A tyrosine on a helix of ribosome-binding factor A, from Alphaproteobacteria, sits at the heart of the site our nanobody covers. Around it lie an acidic stretch, scattered arginines and a loop bearing a lysine. All the structures and binding outcomes here come from computation, and none is measured.

The target: MKRQNNNSNRAQRVASKVQTLVAEILRDDFGDDKIISGVSLVGAVAHGGLQFVRLFYYSRNTDIDAVQRRLDDITRTVRYELAARMNQKYVPDIRFEYDDTLDRAERIDALLDNLGE

The starting nanobody: EVQLVESGGGLVQPGGSLRLSCAASGFIISDSFLSWVRQAPGKGLEWIGRILLRRTTDYNPSLKSLVTISRDNSKNTLYLQMNSLRAEDTATYYCARPDLSFTPFDGAYDIWGQGTTVTVSS

Predicted complex (target, then binder):
Amino acid sequence: MKRQNNNSNRAQRVASKVQTLVAEILRDDFGDDKIISGVSLVGAVAHGGLQFVRLFYYSRNTDIDAVQRRLDDITRTVRYELAARMNQKYVPDIRFEYDDTLDRAERIDALLDNLGE
Amino acid sequence: EVQLVESGGGLVQPGGSLRLSCAASGFIISDSFLSWVRQAPGKGLEWIGRILLRRTTDYNPSLKSLVTISRDNSKNTLYLQMNSLRAEDTATYYCARPDLSFTPFDGAYDIWGQGTTVTVSS
């Protein structure tokens, strides 16, 4: 049974703030990057008592391996700026993760279409 | 070898303007912040400001109206434009690349230039 408490609510509020600020950083400084400009953050989850935030993304660019590599390349720069925008010396580490939920739904739909054959 | 090399310093009269350059060699100006810092004779380091690719800039509030930081990535070069110079602006000016293992609050840099000296004298 899941119970809400102050730690769970605080962790979600921090994760949501991190998501908002990281989206702003990507737009502010990586909007001309052909790969990053196609990335949308769709969710965030905090772990380890706010030591770590997973940032879930969707991408117009379907070469997700290339998108993931580019995001990994800029992760440290983005975290560096996140600390400034949160005005905090101690901010969570971040990790970008592809959310393939829509792609799974489309594959299931295509499979169901083929069952009548 | 990675290097940052400042240039454009010299003697300038009060009220004058000066543009300093910082040329990077041995690396392409990366997806990182670049910063300007100065040190007046006998004093500590004073942070001037920083810039990321095009939009994220921060300036020392006491200098904000007097300086502009820009970069030209095609020339691998960072610039500091200074206006309305006064005697207290006499200093050695450094460019630096932050160490991304830290935060901006740590003031840690992994690459420093040798500095260029600006003297403002009436």

Numbering runs sequentially along each chain, not by an antibody scheme. The tyrosine is target Y80, and binder F33, P98, L100 and P104 gather around it. The binder's CDR2 faces the target's acidic D28, D29 and D32, while CDR3 reaches the target loop from N87 to K89.

What happens with S101R, in CDR3? Predicted affinity increases. Arginine only grazes target R76, as serine did, so the direct contact explains little. Elsewhere, binder L53 gains a backbone hydrogen bond to target D29, which may contribute. The edit is kept, and each round builds on the best design so far.

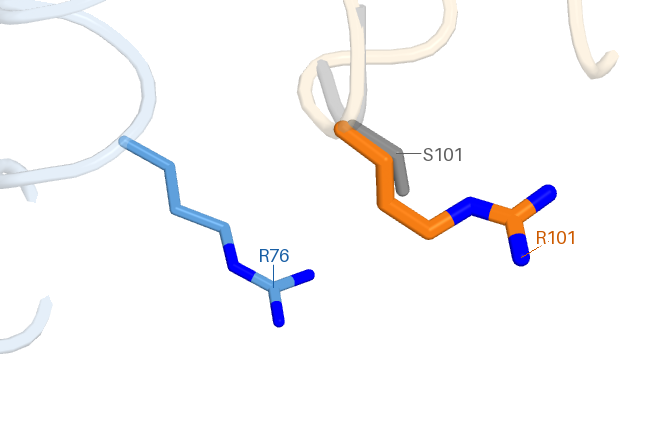
S101R beside target R76, with the old side chain gray, the new one orange and the target blue. Dashes in these pictures mark polar contacts in a single prediction; the text counts only contacts that most of the models share.

What does removing a methyl group from CDR3 do, with T103S? Predicted affinity stays about the same. Threonine rests on target A83, whereas serine lies against target K89, and binder P104 picks up target A83 and A84. The exchange seems even, and T103 stays.

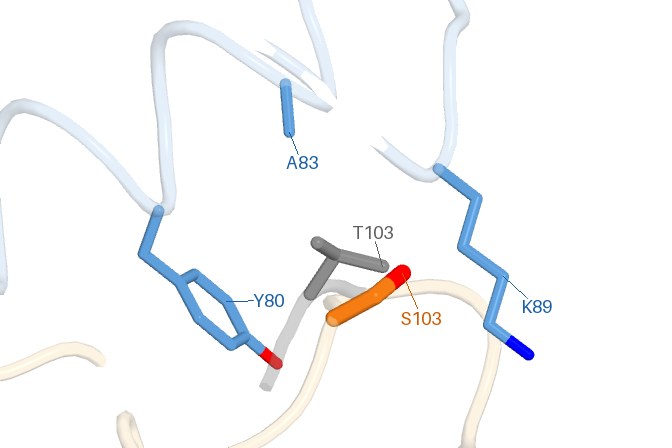
T103S with target Y80, A83 and K89.

How does CDR2 take L53F? The variant is a poorer predicted binder. Phenylalanine keeps leucine's packing against target D29 and F30 and adds T77, but loses the backbone hydrogen bond to D29. Binder L52 and R55 lose contacts too, suggesting that the larger ring displaces the loop.

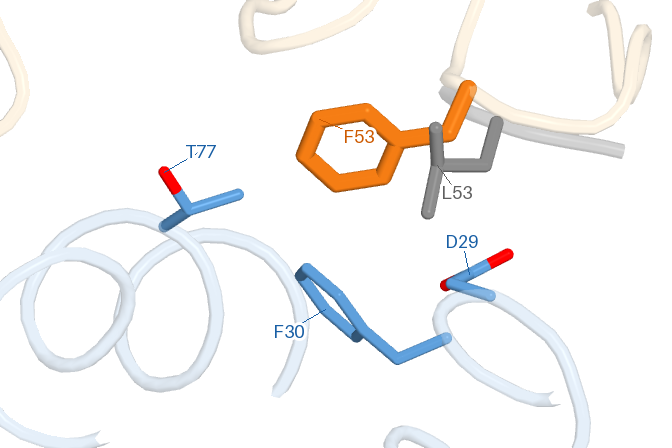
L53F with target D29, F30 and T77.

Suppose a CDR3 acid becomes an amide, with D106N? Predicted affinity decreases sharply. Aspartate forms a salt bridge with target K89, while the asparagine variant cannot be placed reliably on the target. The side chains are similar in shape, so the missing charge is the likely cause.

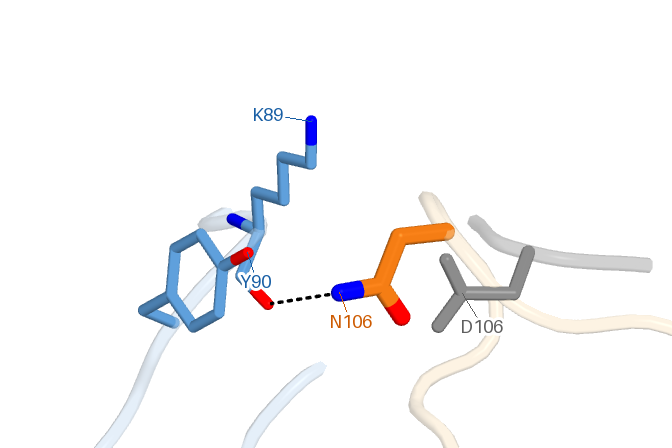
D106N with target K89 and Y90.

And next door, F105L? This is expected to be a weaker binder. Leucine meets target N87, Q88 and K89 just as phenylalanine does, but a broad ring probably covers that loop better. Nearby CDR3 residues gain contacts while CDR2 loses some, so the effect may not be purely local.

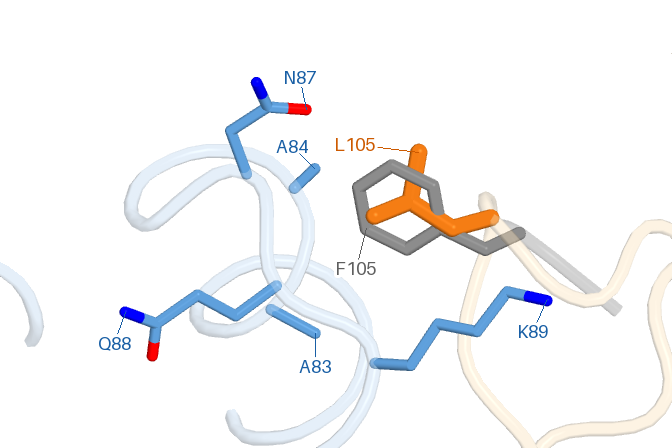
F105L with target A83, A84, N87, Q88 and K89.

What about another CDR3 ring, with F102M? Predicted affinity decreases. Phenylalanine only brushes target Y80, and methionine brushes target R79 and Y80, which hardly explains the result. Binder L53 and R55 lose backbone hydrogen bonds to target D29, hinting at a shift in how the nanobody sits.

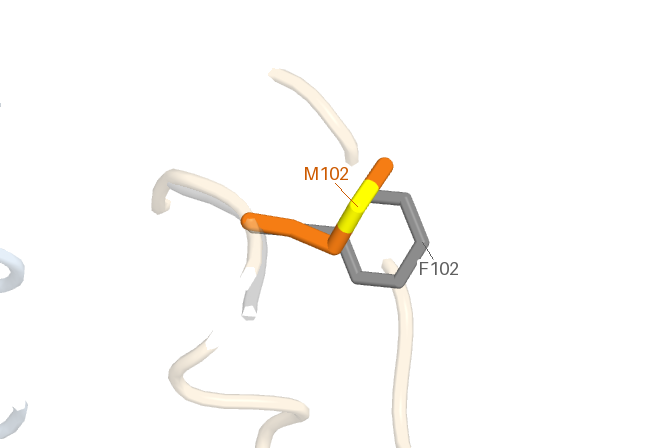
F102M, with no target residue near enough to draw.

Where does F33V, in CDR1, leave us? It is about as good a predicted binder as the best design so far. Phenylalanine spans target T77, Y80 and E81, while valine reaches only Y80. Other contacts come and go, and a new salt bridge from binder R55 to target D29 may help offset the losses. F33 stays.

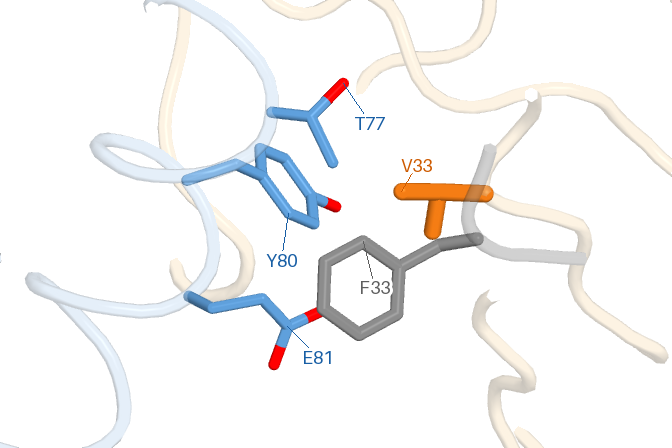
F33V with target T77, Y80 and E81.

What if CDR2 trades one positive residue for another, with R54K? The result is a poorer predicted binder. Lysine preserves the salt bridge to target D32 but not the backbone hydrogen bond to target D29, and binder D31, F33 and L52 also lose contacts. Charge alone seems insufficient here.

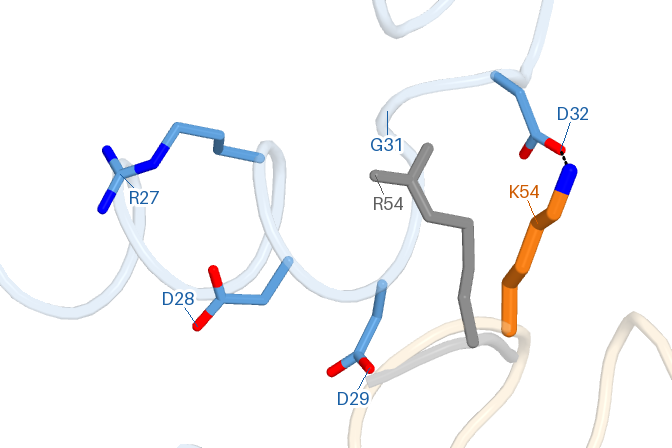
R54K with target R27, D28, D29, G31 and D32.

How about a neutral residue there, R54N? Predicted affinity decreases. Asparagine hydrogen-bonds to the backbone of target D28, giving up arginine's links to target D29 and D32, and binder D31 loses its salt bridge to target R70. Both rounds suggest that this acidic stretch suits arginine's reach and its broad, hydrogen-bonding tip.

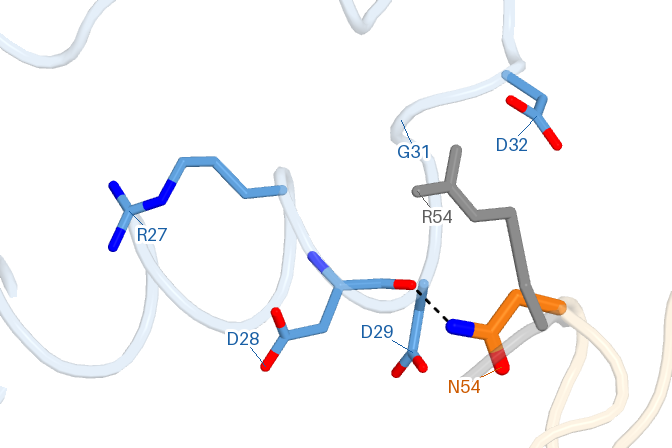
R54N with target R27, D28, D29, G31 and D32.

One position along, what does R55Y do? We expect a weaker binder. Arginine lies against target D28 and makes a backbone hydrogen bond to target D29, while tyrosine finds no lasting partner. Binder D31 also lets go of target R70 and T77, so the bulky ring may alter the whole fit.

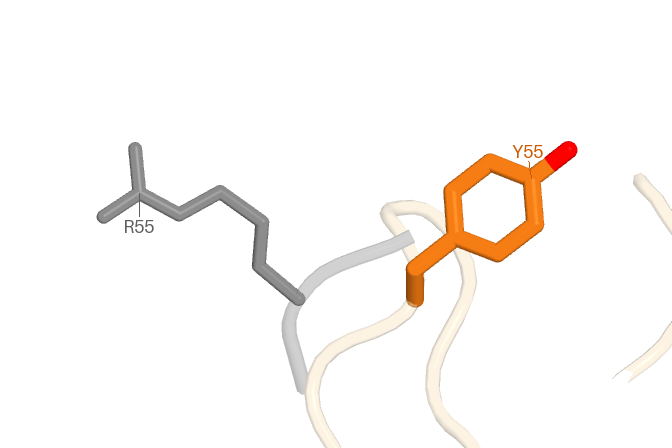
R55Y, with the old binder laid onto the new pose and no target residue near enough to draw.

What follows from reversing a CDR3 charge, with D106R? The variant is a far poorer predicted binder. Where aspartate paired with target K89, no dependable bound arrangement now emerges. Arginine cannot make that salt bridge and would plausibly repel the lysine.

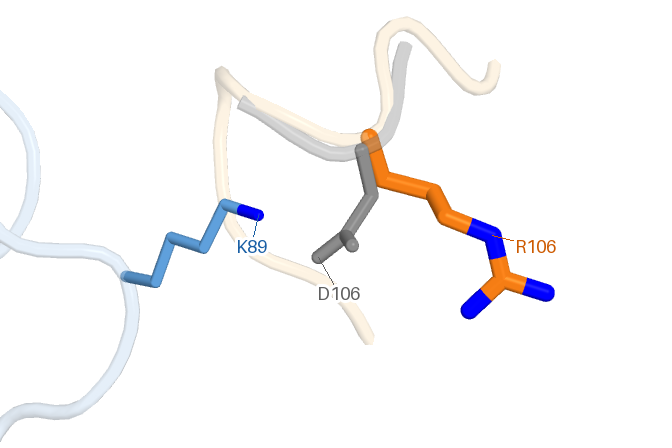
D106R with target K89.

What would you expect of I29F, in CDR1? It gives a better predicted binder. Neither side chain holds a contact with the target, so any benefit is probably indirect, perhaps through the loop's own packing. Binder R54 gains contact with target D28, while binder D31, L52 and R55 lose contacts. I29F joins S101R in the best design so far.

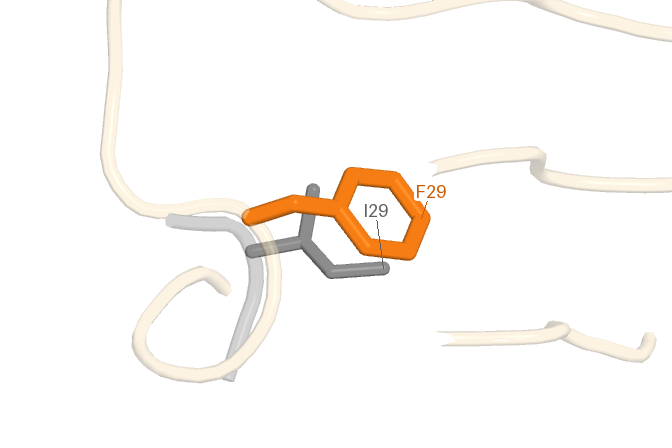
I29F, with no target residue within drawing range.

On this new background, how does T103S fare? Predicted affinity is again essentially unchanged. The CDR3 residue trades target A83 for K89, and binder P104 takes over A83. The methyl group appears to matter little, and threonine is retained.

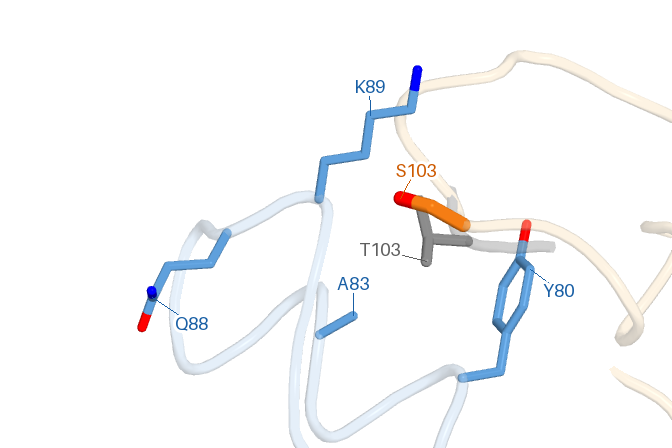
T103S with target Y80, A83, Q88 and K89.

What comes of adding a charge to CDR2, with L52K? Predicted affinity holds about level. Leucine's packing against target D29 gives way to a salt bridge with target E81, but lysine also comes close to the positive target R85. Attraction and repulsion may cancel, and L52 stays.

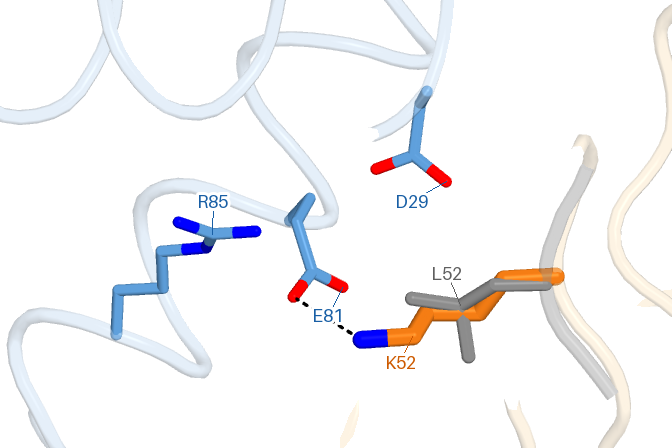
L52K with target D29, E81 and R85.

And if a CDR2 side chain goes altogether, with R55G? Predicted affinity increases. By this round arginine has no stable contact with the target, and glycine makes none either. Binder R54 moves its hydrogen bond from the backbone of target D28 to that of R27, while some CDR2 packing is lost. Glycine may let the loop turn in a way that arginine and tyrosine resist. The edit is carried forward.

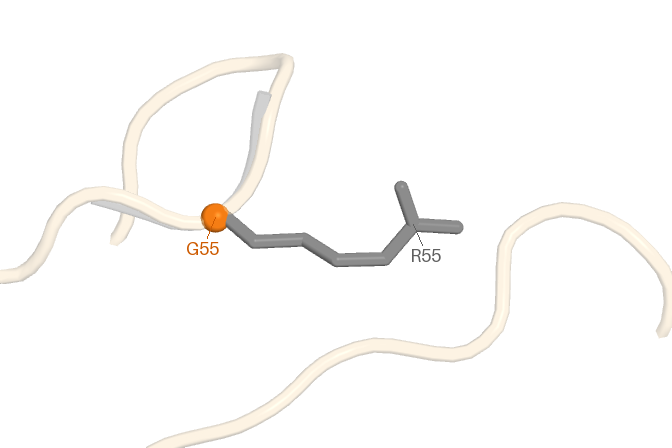
R55G, with no target residue close enough to appear.

How much does a change of isomer matter in CDR2, with L52I? This is expected to be a much weaker binder. Leucine only skims target D29 and E81, whereas isoleucine settles against D29, and binder L53 loses its backbone hydrogen bond to that residue. Since lysine was tolerated earlier, branching next to the backbone may be the trouble.

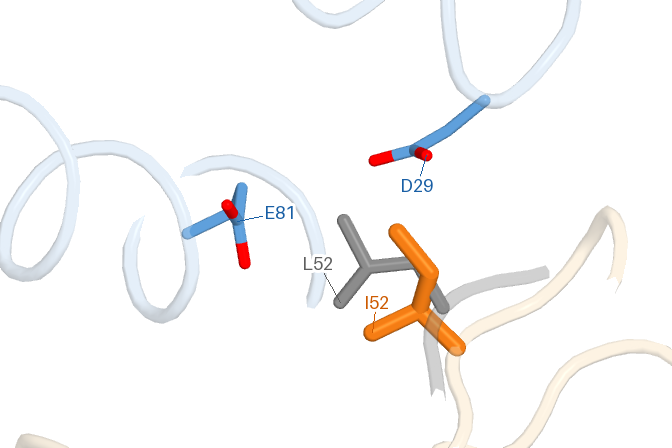
L52I with target D29 and E81.

Back in CDR3, what does D106A bring? Predicted affinity decreases. The salt bridge to target K89 disappears, and alanine makes no lasting contact in its place. Lost charge fits every edit at this position, though the contacts do not explain why this drop is milder than those with asparagine and arginine on the earlier background.

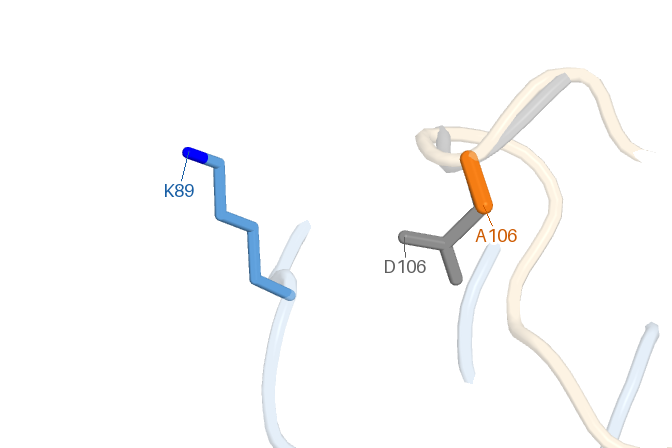
D106A with target K89.

What if CDR3 swaps positive for negative, with R101D? The predicted binder is neither better nor poorer. Aspartate forms a salt bridge with target R76, which arginine merely grazed. Perhaps the pairing only repays the cost of taking the charges out of water. R101 remains.

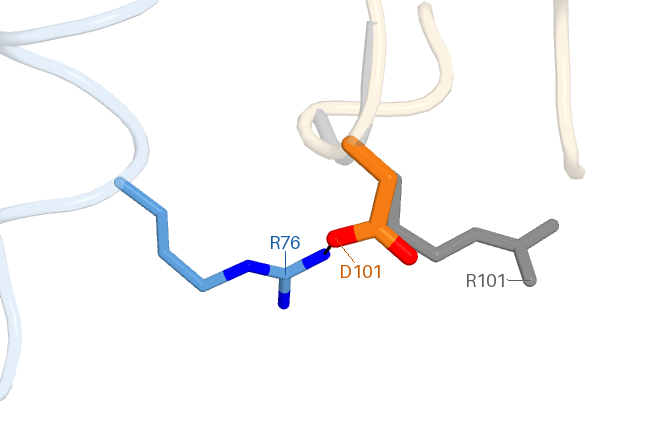
R101D with target R76.

And what of D99A, in the same loop? Predicted affinity decreases steeply. Aspartate makes only glancing contact with target Y80, yet the alanine variant has no trustworthy placement on the target. The contacts do not account for this, though D99 may support the shape of CDR3.

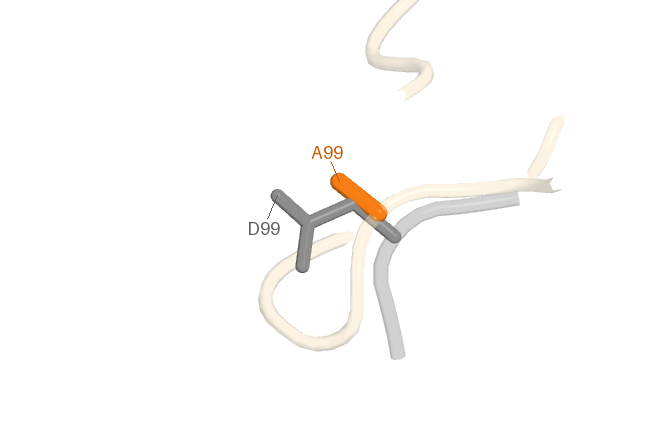
D99A, with the variant laid onto the earlier design's pose and no target residue near enough to draw.

The best design overall carries I29F+R55G+S101R. It is a far better predicted binder than the start, and its interface is modelled with moderate confidence.

Its sequence: EVQLVESGGGLVQPGGSLRLSCAASGFIFSDSFLSWVRQAPGKGLEWIGRILLRGTTDYNPSLKSLVTISRDNSKNTLYLQMNSLRAEDTATYYCARPDLRFTPFDGAYDIWGQGTTVTVSS

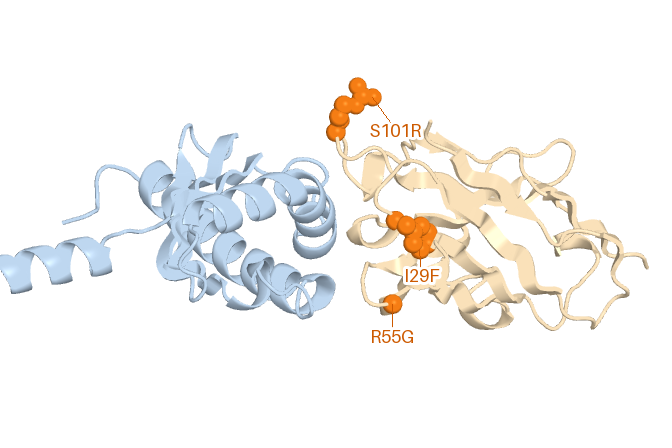
The whole final complex, with the target pale blue, the binder pale orange and the side chains changed by I29F+R55G+S101R as orange spheres.

So what does this target want from a binder? The predictions favor a nonpolar surface around target Y80, supplied by binder F33, P98, L100 and P104, although valine also serves at 33 and the others are untested. They favor charged partners around that core, especially aspartate at binder 106 for target K89 and arginine at binder 54 for target D32. Binder D31 and R50 pair with target R70 and E81 respectively, but no edit probes them. An aromatic ring is preferred at binder 105, against the target's N87 to K89 loop, and leucine at binder 53, against target D29 and F30.

The predictions also favor particular binder residues that make little or no contact: F29, G55, D99, R101 and F102. In the binder, they argue against removing the acid at 99 or 106, replacing arginine at 54, placing isoleucine at 52, or putting a ring at 53 or 55. An extra salt bridge, as at binder 52 or 101, is not by itself enough to increase predicted affinity.